# Reading the interface of a minibinder for a PqqD family protein

The starting design was a helical minibinder of 81 residues, set against a PqqD family protein from Streptomyces, or possibly one domain of it.

Target sequence: MAILPNPDVTAVVLEDGCLELHSQQSEKPIRCAPVNTAMWIAMRQNGGHLDAVADLLADLWDVDPGRVRSDLDLWVNELGNAGLVHDAP

Starting binder sequence: SLYEELLEAIENGPKEEVIEAAKAIFFIINRFLFGEKNESEEEIRERAERAAESIVEAIEEGSEEALKFLKVLFRLTRDFL

Computed backbone of the complex, before any changes:
Amino acid sequence: MAILPNPDVTAVVLEDGCLELHSQQSEKPIRCAPVNTAMWIAMRQNGGHLDAVADLLADLWDVDPGRVRSDLDLWVNELGNAGLVHDAP
Amino acid sequence: SLYEELLEAIENGPKEEVIEAAKAIFFIINRFLFGEKNESEEEIRERAERAAESIVEAIEEGSEEALKFLKVLFRLTRDFL
């Protein structure tokens, strides 16, 4: 199971490193912290497989992968509630 | 290796070289990884330049978090460089 962007979602990295996500389902852009920029890139590169993303980022950040996975899960849940991502079959 | 040489430049190189590396990284992210908007390449480059200048300014001011962030982005984009 993978978490993927919904088809109309666009992303950009802003001047301060923050991630900005936009879709027609959300009338306002969603601004996320710089850490979420790294998460989004890693998700796009790993097919949305959150275990792989958490392991990669934990290695790069030199932190506990369980901590990264917990943060990733919370953020992905918020994105799902905002209509920005979905579970892929 | 080229990756290790570029990482060393980010950590220890002159400001102008770090800015150019950061510009390339932000351009790659917005143009090739995220590239779902109908923006011109010039608009993407200008945004990348502003992002690169901002993050390098933070690094020059001593932000360890900004440096780590740039290194993570470099690692994630290295296959495009």

All structures and binding effects described here were predicted by computer rather than measured in a laboratory.

The binder lay across two neighboring surfaces. Its second helix, the following loop and its third helix met the target's strand from Thr10 to Leu14 and the adjoining Glu15, with binder residues Ile29 and Phe34 also reaching target Ile41. Its fourth helix rested on a largely hydrophobic helical surface that included Ala38, Ile41, Leu56, Leu60 and Trp61.

Each candidate carried one or more binder edits and was compared with the parent sequence, meaning the best design up to that point.

## 1. Binder position 34

The edit p.Phe34Trp reduced predicted binding. In the parent sequence, this loop phenylalanine lay against target Ala11, Val12, Val13, Leu19, Trp40 and Ile41. With tryptophan, no reliable binding arrangement emerged. Its larger double ring may have been difficult to fit between strand and helix.

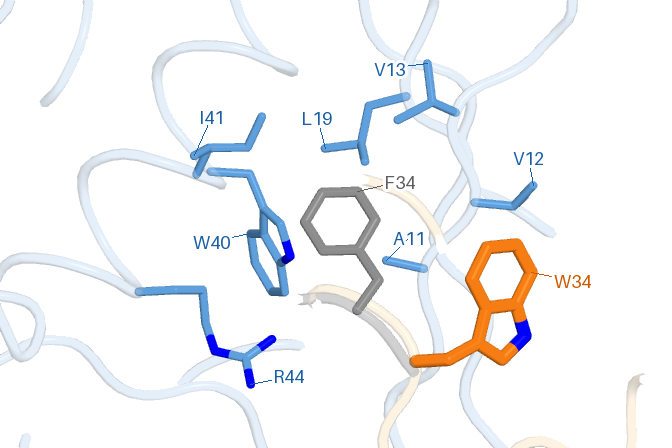
The p.Phe34Trp edit near target Val13, Trp40 and Ile41, with the old side chain gray, the new one orange and target residues blue. Only one of the repeated predictions is pictured each time, with dashes for its possible hydrogen bonds; the discussion ignores those that don't recur across predictions.

## 2. Binder position 76

With p.Leu76Phe, the candidate ranked worse. Leu76, in the fourth helix, had nestled among target Ala38, Ile41, Leu56 and Leu60 while its backbone hydrogen-bonded to Gln45. The new complex could not be modelled with confidence. Phenylalanine was still hydrophobic, so its bulk and flat shape were the likelier problems.

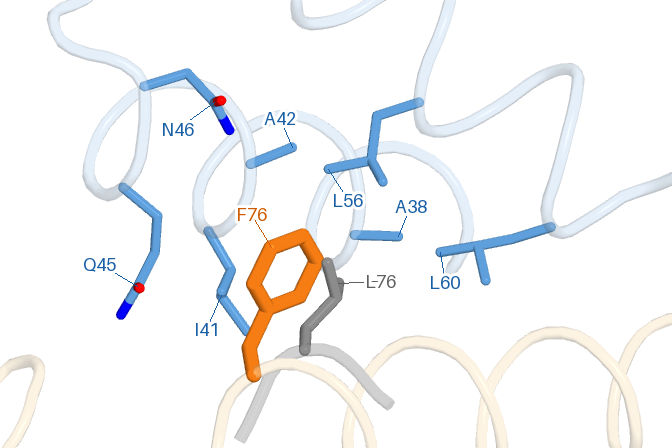
The p.Leu76Phe edit with target Ala38, Ile41, Leu56 and Leu60.

## 3. Binder positions 50 and 54

Together, p.Arg50Leu + p.Ser54Ala were expected to hurt binding. Both third-helix residues had engaged target Glu15, Arg50 through packing and a salt bridge, Ser54 through a hydrogen bond to its backbone. Neither nonpolar replacement could supply those polar interactions, and the binder's placement became uncertain. The pairing left each edit's share unresolved.

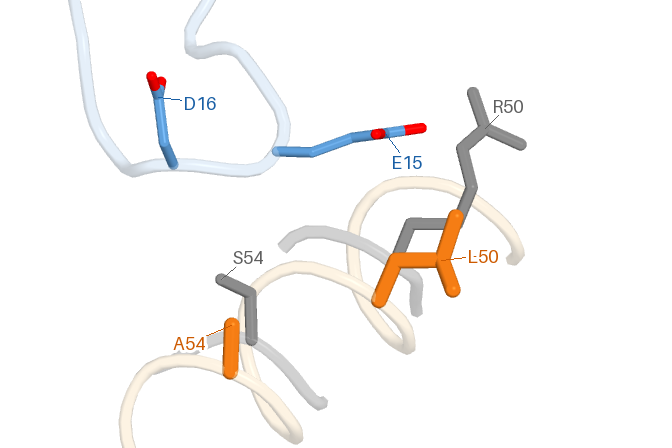
The p.Arg50Leu + p.Ser54Ala edits beside target Glu15 and Asp16.

## 4. Binder position 29

For p.Ile29Lys, predicted binding was greatly reduced. Ile29 had reached from the second helix to target Val13 and Ile41, whereas the lysine candidate had no dependable docked structure. Placing a charge between two hydrocarbon side chains was probably costly, as was losing isoleucine's shape.

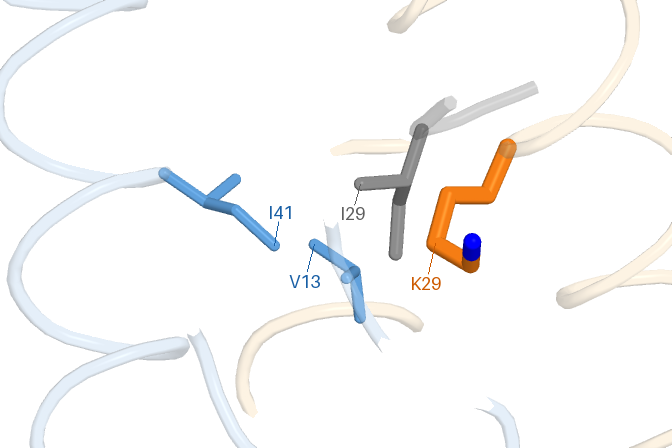
The p.Ile29Lys edit with target Val13 and Ile41.

## 5. Binder position 51

The candidate carrying p.Ala51Pro ranked worse. Ala51 had rested against target Glu15, but the proline's contacts could not be established. Proline lacks the backbone hydrogen used in helical hydrogen bonding, so it may have distorted the third helix where it faced the target.

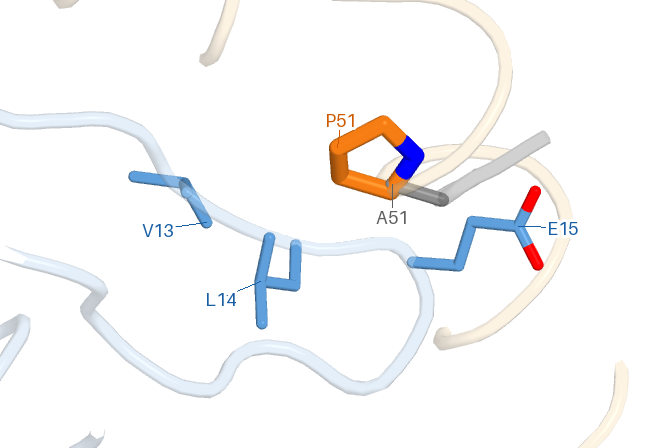
The p.Ala51Pro edit near target Val13, Leu14 and Glu15.

## 6. Binder position 58

Predicted binding was greatly improved by p.Ala58Lys. The third-helix alanine had made no consistent contact, and lysine only grazed target Asp16. A positive charge near the acidic Glu15 and Asp16 might have been favorable, but so faint a contact did not explain so large a gain. This candidate became the parent sequence.

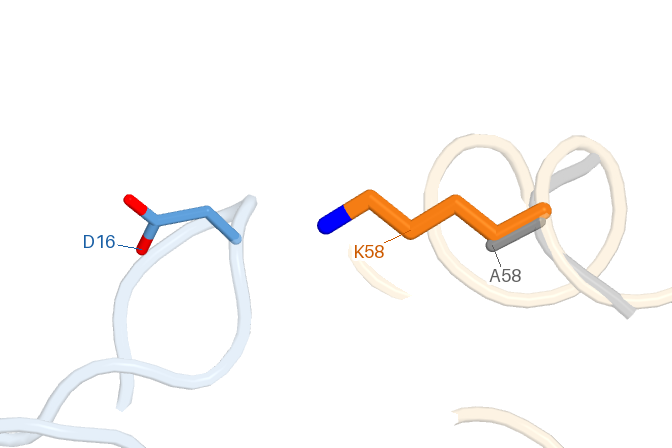
The p.Ala58Lys edit beside target Asp16.

## 7. Binder position 34

The edit p.Phe34Met was expected to hurt binding severely. Phenylalanine had spanned the target's strand and helix, while methionine merely brushed Ala11. Binder Asn30 also lost its packing against target Val12. A flexible, unbranched chain apparently settled poorly here despite being hydrophobic.

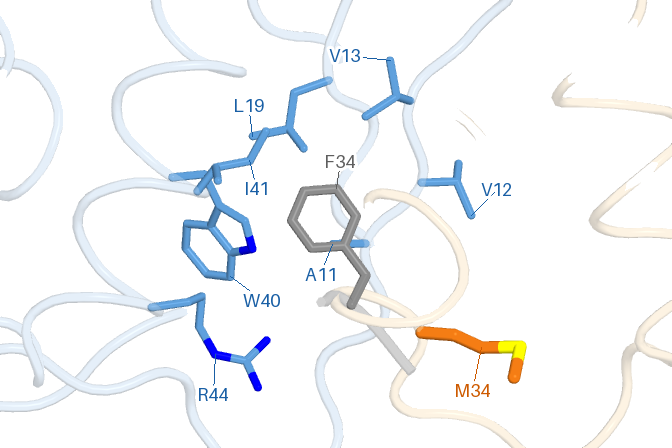
The p.Phe34Met edit with target Ala11, Val12, Val13, Trp40 and Ile41.

## 8. Binder position 29

With p.Ile29Val, the design ranked far worse. Valine kept the contact with target Ile41 but no longer reached Val13, and binder Ala51 lost its hold on target Glu15. Only one carbon had been removed, suggesting that side-chain reach mattered here as well as hydrophobicity.

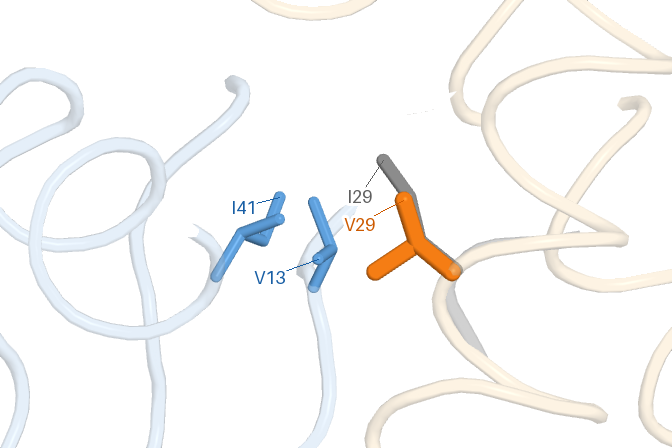
The p.Ile29Val edit with target Val13 and Ile41.

## 9. Binder positions 29 and 30

The pair p.Ile29Ser + p.Asn30Asp sharply reduced predicted binding. Beside Ile29's hydrophobic contacts, Asn30 had touched target Val12 and hydrogen-bonded to the backbone of Val13. No trustworthy arrangement was found for the candidate. Serine was small and polar, and aspartate lacked asparagine's hydrogen-bond donor, so either could have contributed.

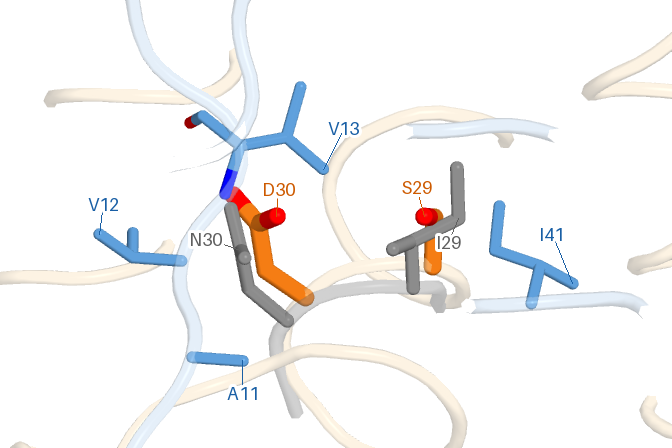
The p.Ile29Ser + p.Asn30Asp variant laid onto the earlier design's pose, near target Val12, Val13 and Ile41.

## 10. Binder positions 50 and 76

Combining p.Arg50Gln + p.Leu76Thr gave a far worse ranking. Glutamine could not reproduce Arg50's salt bridge with target Glu15, and threonine offered less hydrocarbon than leucine to the patch around Ile41, Leu56 and Leu60. Both surfaces may have suffered, although the predicted complex was too uncertain to show how.

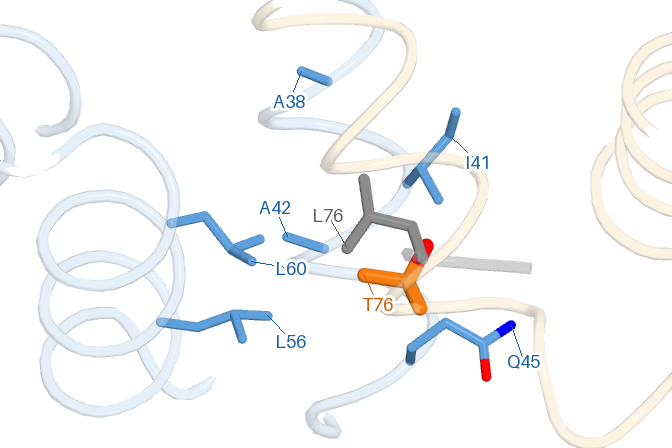
The p.Leu76Thr edit with target Ala38, Ile41, Leu56 and Leu60.

## 11. Binder position 54

On its own, p.Ser54Ala reduced predicted binding. In this parent sequence serine only skimmed target Glu15, and alanine did the same, leaving the loss unexplained by contacts. The hydroxyl had bonded to the Glu15 backbone in the starting design, so retaining that option may have mattered.

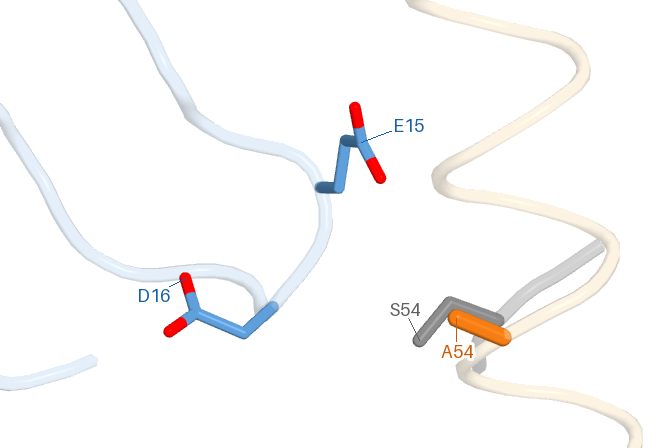
The p.Ser54Ala edit near target Glu15 and Asp16.

## 12. Binder positions 34 and 37

The loop edits p.Phe34Leu + p.Lys37Pro improved predicted binding. Leucine kept target Ala11, Val12 and Val13 but gave up phenylalanine's packing on Leu19, Trp40 and Ile41. Neither lysine nor proline at binder position 37 touched the target steadily. Binder Asn30 also lost contact with target Val12, and binder Leu76 with target Leu56.

These losses did not explain the gain. Leucine may have fitted the strand well, or proline may have stiffened the loop, but neither could be credited alone. Both edits entered the parent sequence.

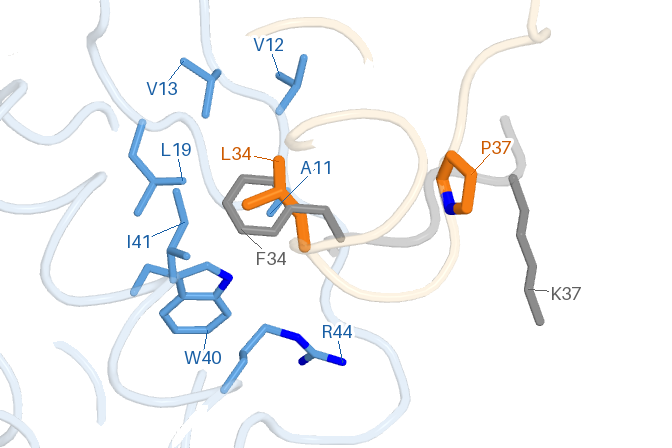
The p.Phe34Leu + p.Lys37Pro edits with target Ala11, Val12, Val13 and Trp40.

## 13. Binder position 33

The candidate with p.Leu33Ile ranked far worse. At the end of the second helix, leucine had lightly touched target Ile41, Arg44 and Gln45. Isoleucine packed against Ile41 and Gln45 and made a backbone hydrogen bond to Arg44. Binder Ser54 and Leu76 also regained their links to target Glu15 and Leu56, respectively.

However, binder Ile29 and Leu34 both lost target Val13, and binder Arg75 lost a salt bridge to target Asp59. Branching closer to the backbone may have shifted the binder, buying local contacts at the expense of more useful ones.

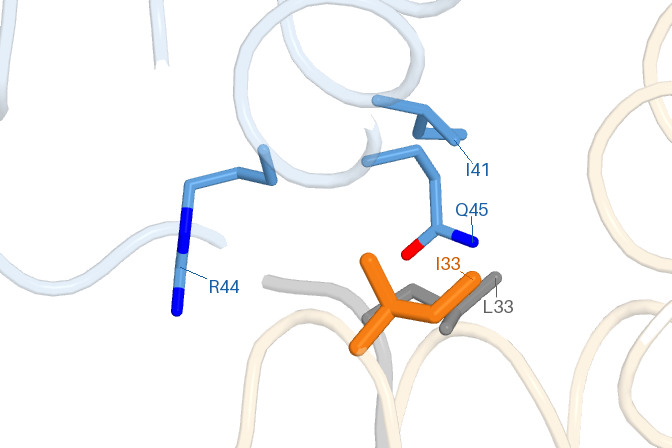
The p.Leu33Ile edit with target Ile41, Arg44 and Gln45.

## 14. Binder position 34

Predicted binding was much reduced by p.Leu34Tyr. Leucine had lain along target Ala11, Val12 and Val13, while tyrosine left the binder without a convincing placement. Because phenylalanine had been accommodated earlier, the added hydroxyl was a plausible culprit, though the neighboring loop now also contained Pro37.

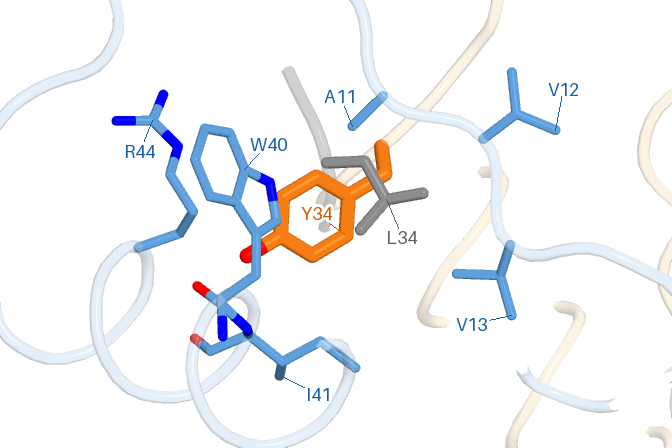
The p.Leu34Tyr edit near target Ala11, Val12, Val13 and Trp40.

## 15. Binder position 51

The edit p.Ala51Thr was expected to help binding. Threonine preserved alanine's packing against target Glu15 and added a hydrogen bond to the backbone of Leu14. Binder Arg47 and Ser54 gained bonds to the backbone of target Val13 and Glu15, respectively, and binder Leu33 settled against target Ile41.

In exchange, binder Ile29 and Asn30 lost their links to target Val13, and binder Arg50 lost its salt bridge to Glu15. The new row of backbone hydrogen bonds apparently outweighed these losses. Thr51 was carried into the parent sequence.

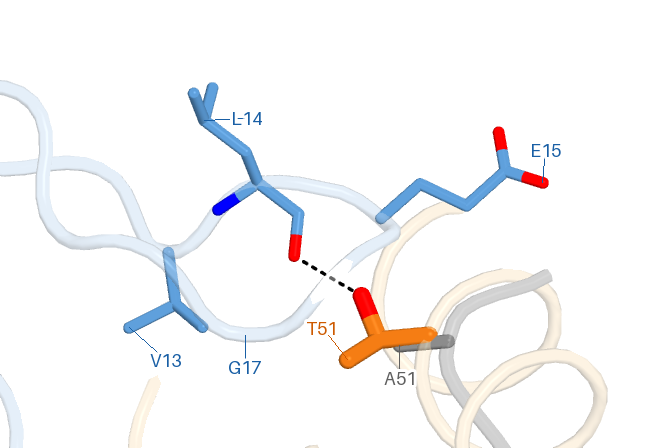
The p.Ala51Thr edit beside target Val13, Leu14 and Glu15.

## 16. Binder positions 36 and 68

With p.Glu36Leu + p.Lys68Glu, predicted binding was reduced. Lys68, in the fourth helix, had packed against target Trp61 and hydrogen-bonded to its backbone, whereas glutamate barely reached Leu60. Leu36 gave the loop a new contact with target Val12, but binder Leu34 traded Val12 and Val13 for packing on Trp40. Other gains, including a backbone bond between binder Gly35 and target Ala11, evidently did not compensate. Either edit could have been responsible.

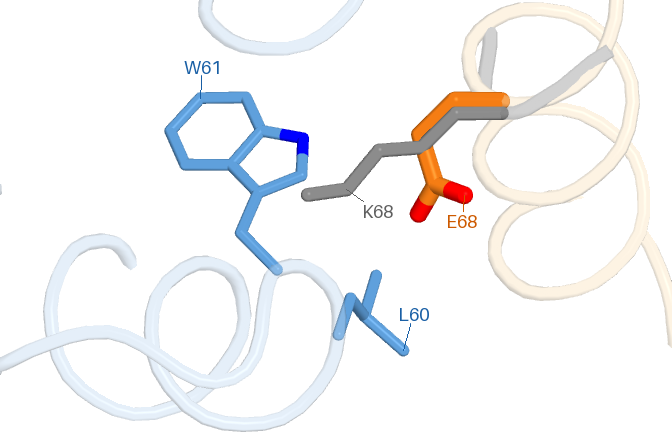
The p.Lys68Glu edit with target Leu60 and Trp61.

## 17. Binder positions 65 and 68

The fourth-helix pair p.Glu65Ala + p.Lys68Glu ranked worse. Position 65 had no stable target contact before or after, and Glu68 lost both of lysine's interactions with target Trp61. Binder Thr51 lost its bond to target Leu14, although binder Asn30 and Arg50 recovered their earlier polar contacts. Glutamate cannot donate lysine's hydrogen bond, making it the shared suspect in this candidate and the previous one, though it was never tested alone.

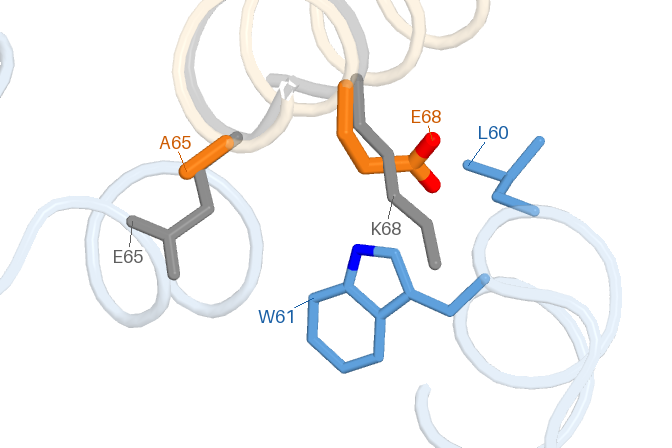
The p.Glu65Ala + p.Lys68Glu edits near target Leu60 and Trp61.

## 18. Binder positions 47 and 69

The edits p.Arg47Tyr + p.Phe69Trp were expected to hurt binding considerably. Tyrosine kept Arg47's packing on target Val12 but lost its hydrogen bond to the Val13 backbone. Tryptophan retained only target Pro34 from Phe69's contacts with Gly17, Pro34 and Thr37. Binder Lys68 also came away from target Trp61, perhaps because the larger neighboring ring displaced the fourth helix. A few contacts formed elsewhere, and the two edits' effects could not be separated.

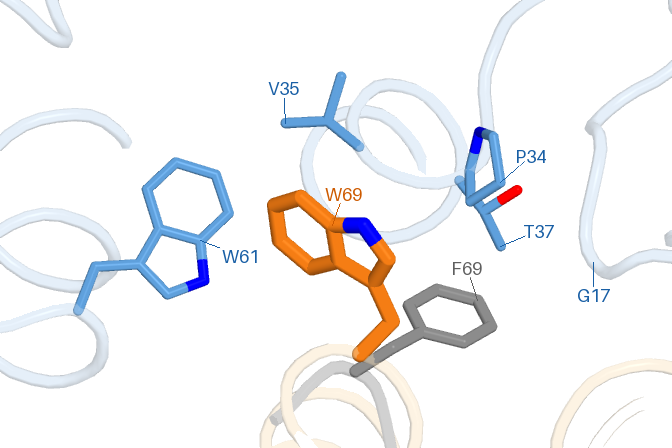
The p.Phe69Trp edit with target Gly17, Pro34, Thr37 and Trp61.

## 19. Binder positions 34 and 75

For p.Leu34Phe + p.Arg75Glu, the ranking was worse. Phenylalanine recovered its broad packing, including target Leu19, Trp40 and Ile41, but lacked Leu34's backbone hydrogen bond to Trp40. Glu75 still touched target Leu60 but lost arginine's salt bridge, putting a like charge near Asp59. Binder Arg47 and Thr51 lost their bonds to the strand, while Asn30 and Arg50 regained theirs to target Val13 and Glu15. Charge repulsion was one plausible cause, but neither edit was isolated.

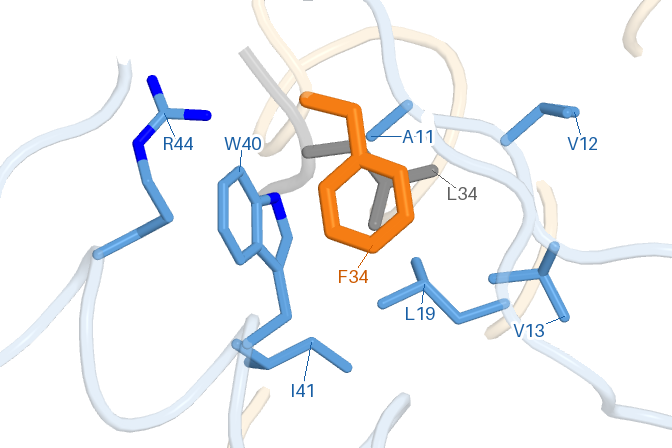
The p.Leu34Phe edit with target Val13, Leu19, Trp40 and Ile41.

## The best design and what the target favors

Candidate 15 was the best overall, carrying p.Phe34Leu + p.Lys37Pro + p.Ala51Thr + p.Ala58Lys. It ranked far better than the starting design, with a confidently predicted interface.

Final binder sequence: SLYEELLEAIENGPKEEVIEAAKAIFFIINRFLLGEPNESEEEIRERAERTAESIVEKIEEGSEEALKFLKVLFRLTRDFL

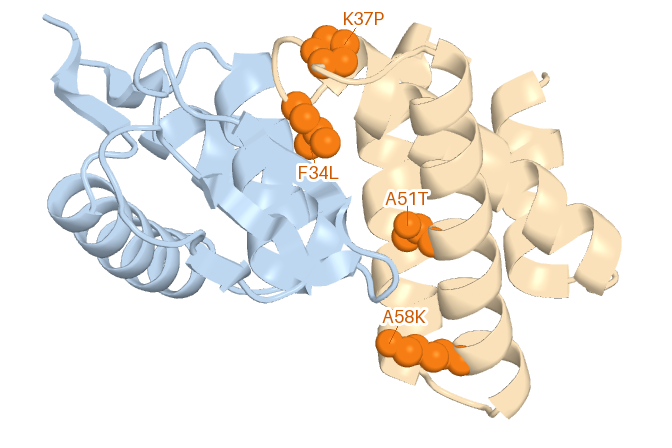
The whole final complex, with the target pale blue, the binder pale orange and side chains differing from the start as orange spheres.

Along the target's strand, the predictions favored closely fitted hydrophobic side chains: binder Phe26 on Val13 and Leu34 on Ala11 through Val13, with Ile29 and Leu33 against nearby Ile41. They also favored polar groups that could reach the backbone, with binder Arg47, Thr51 and Ser54 bonding to target Val13, Leu14 and Glu15. Lys58 was strongly favored and Pro37 was accepted alongside Leu34, although neither made a steady contact in the final complex.

On the helical surface, the preferred design placed binder Phe69 against target Pro34 and Thr37, Val72 against Leu60 and Trp61, Leu73 against Ala38, and Leu76 among Ala38, Ile41, Leu56 and Leu60. Binder Lys68 and Arg75 supplied positively charged partners for the target's Trp61 backbone and Asp59.

The predictions argued against shorter or polar residues at binder position 29, isoleucine at 33, methionine, tyrosine or tryptophan at 34, proline at 51, alanine at 54 and phenylalanine at 76. Evidence against acidic residues at 68 and 75 came only from paired edits. Overall, they favored precise hydrophobic fit and hydrogen bonds to the target's backbone over added bulk.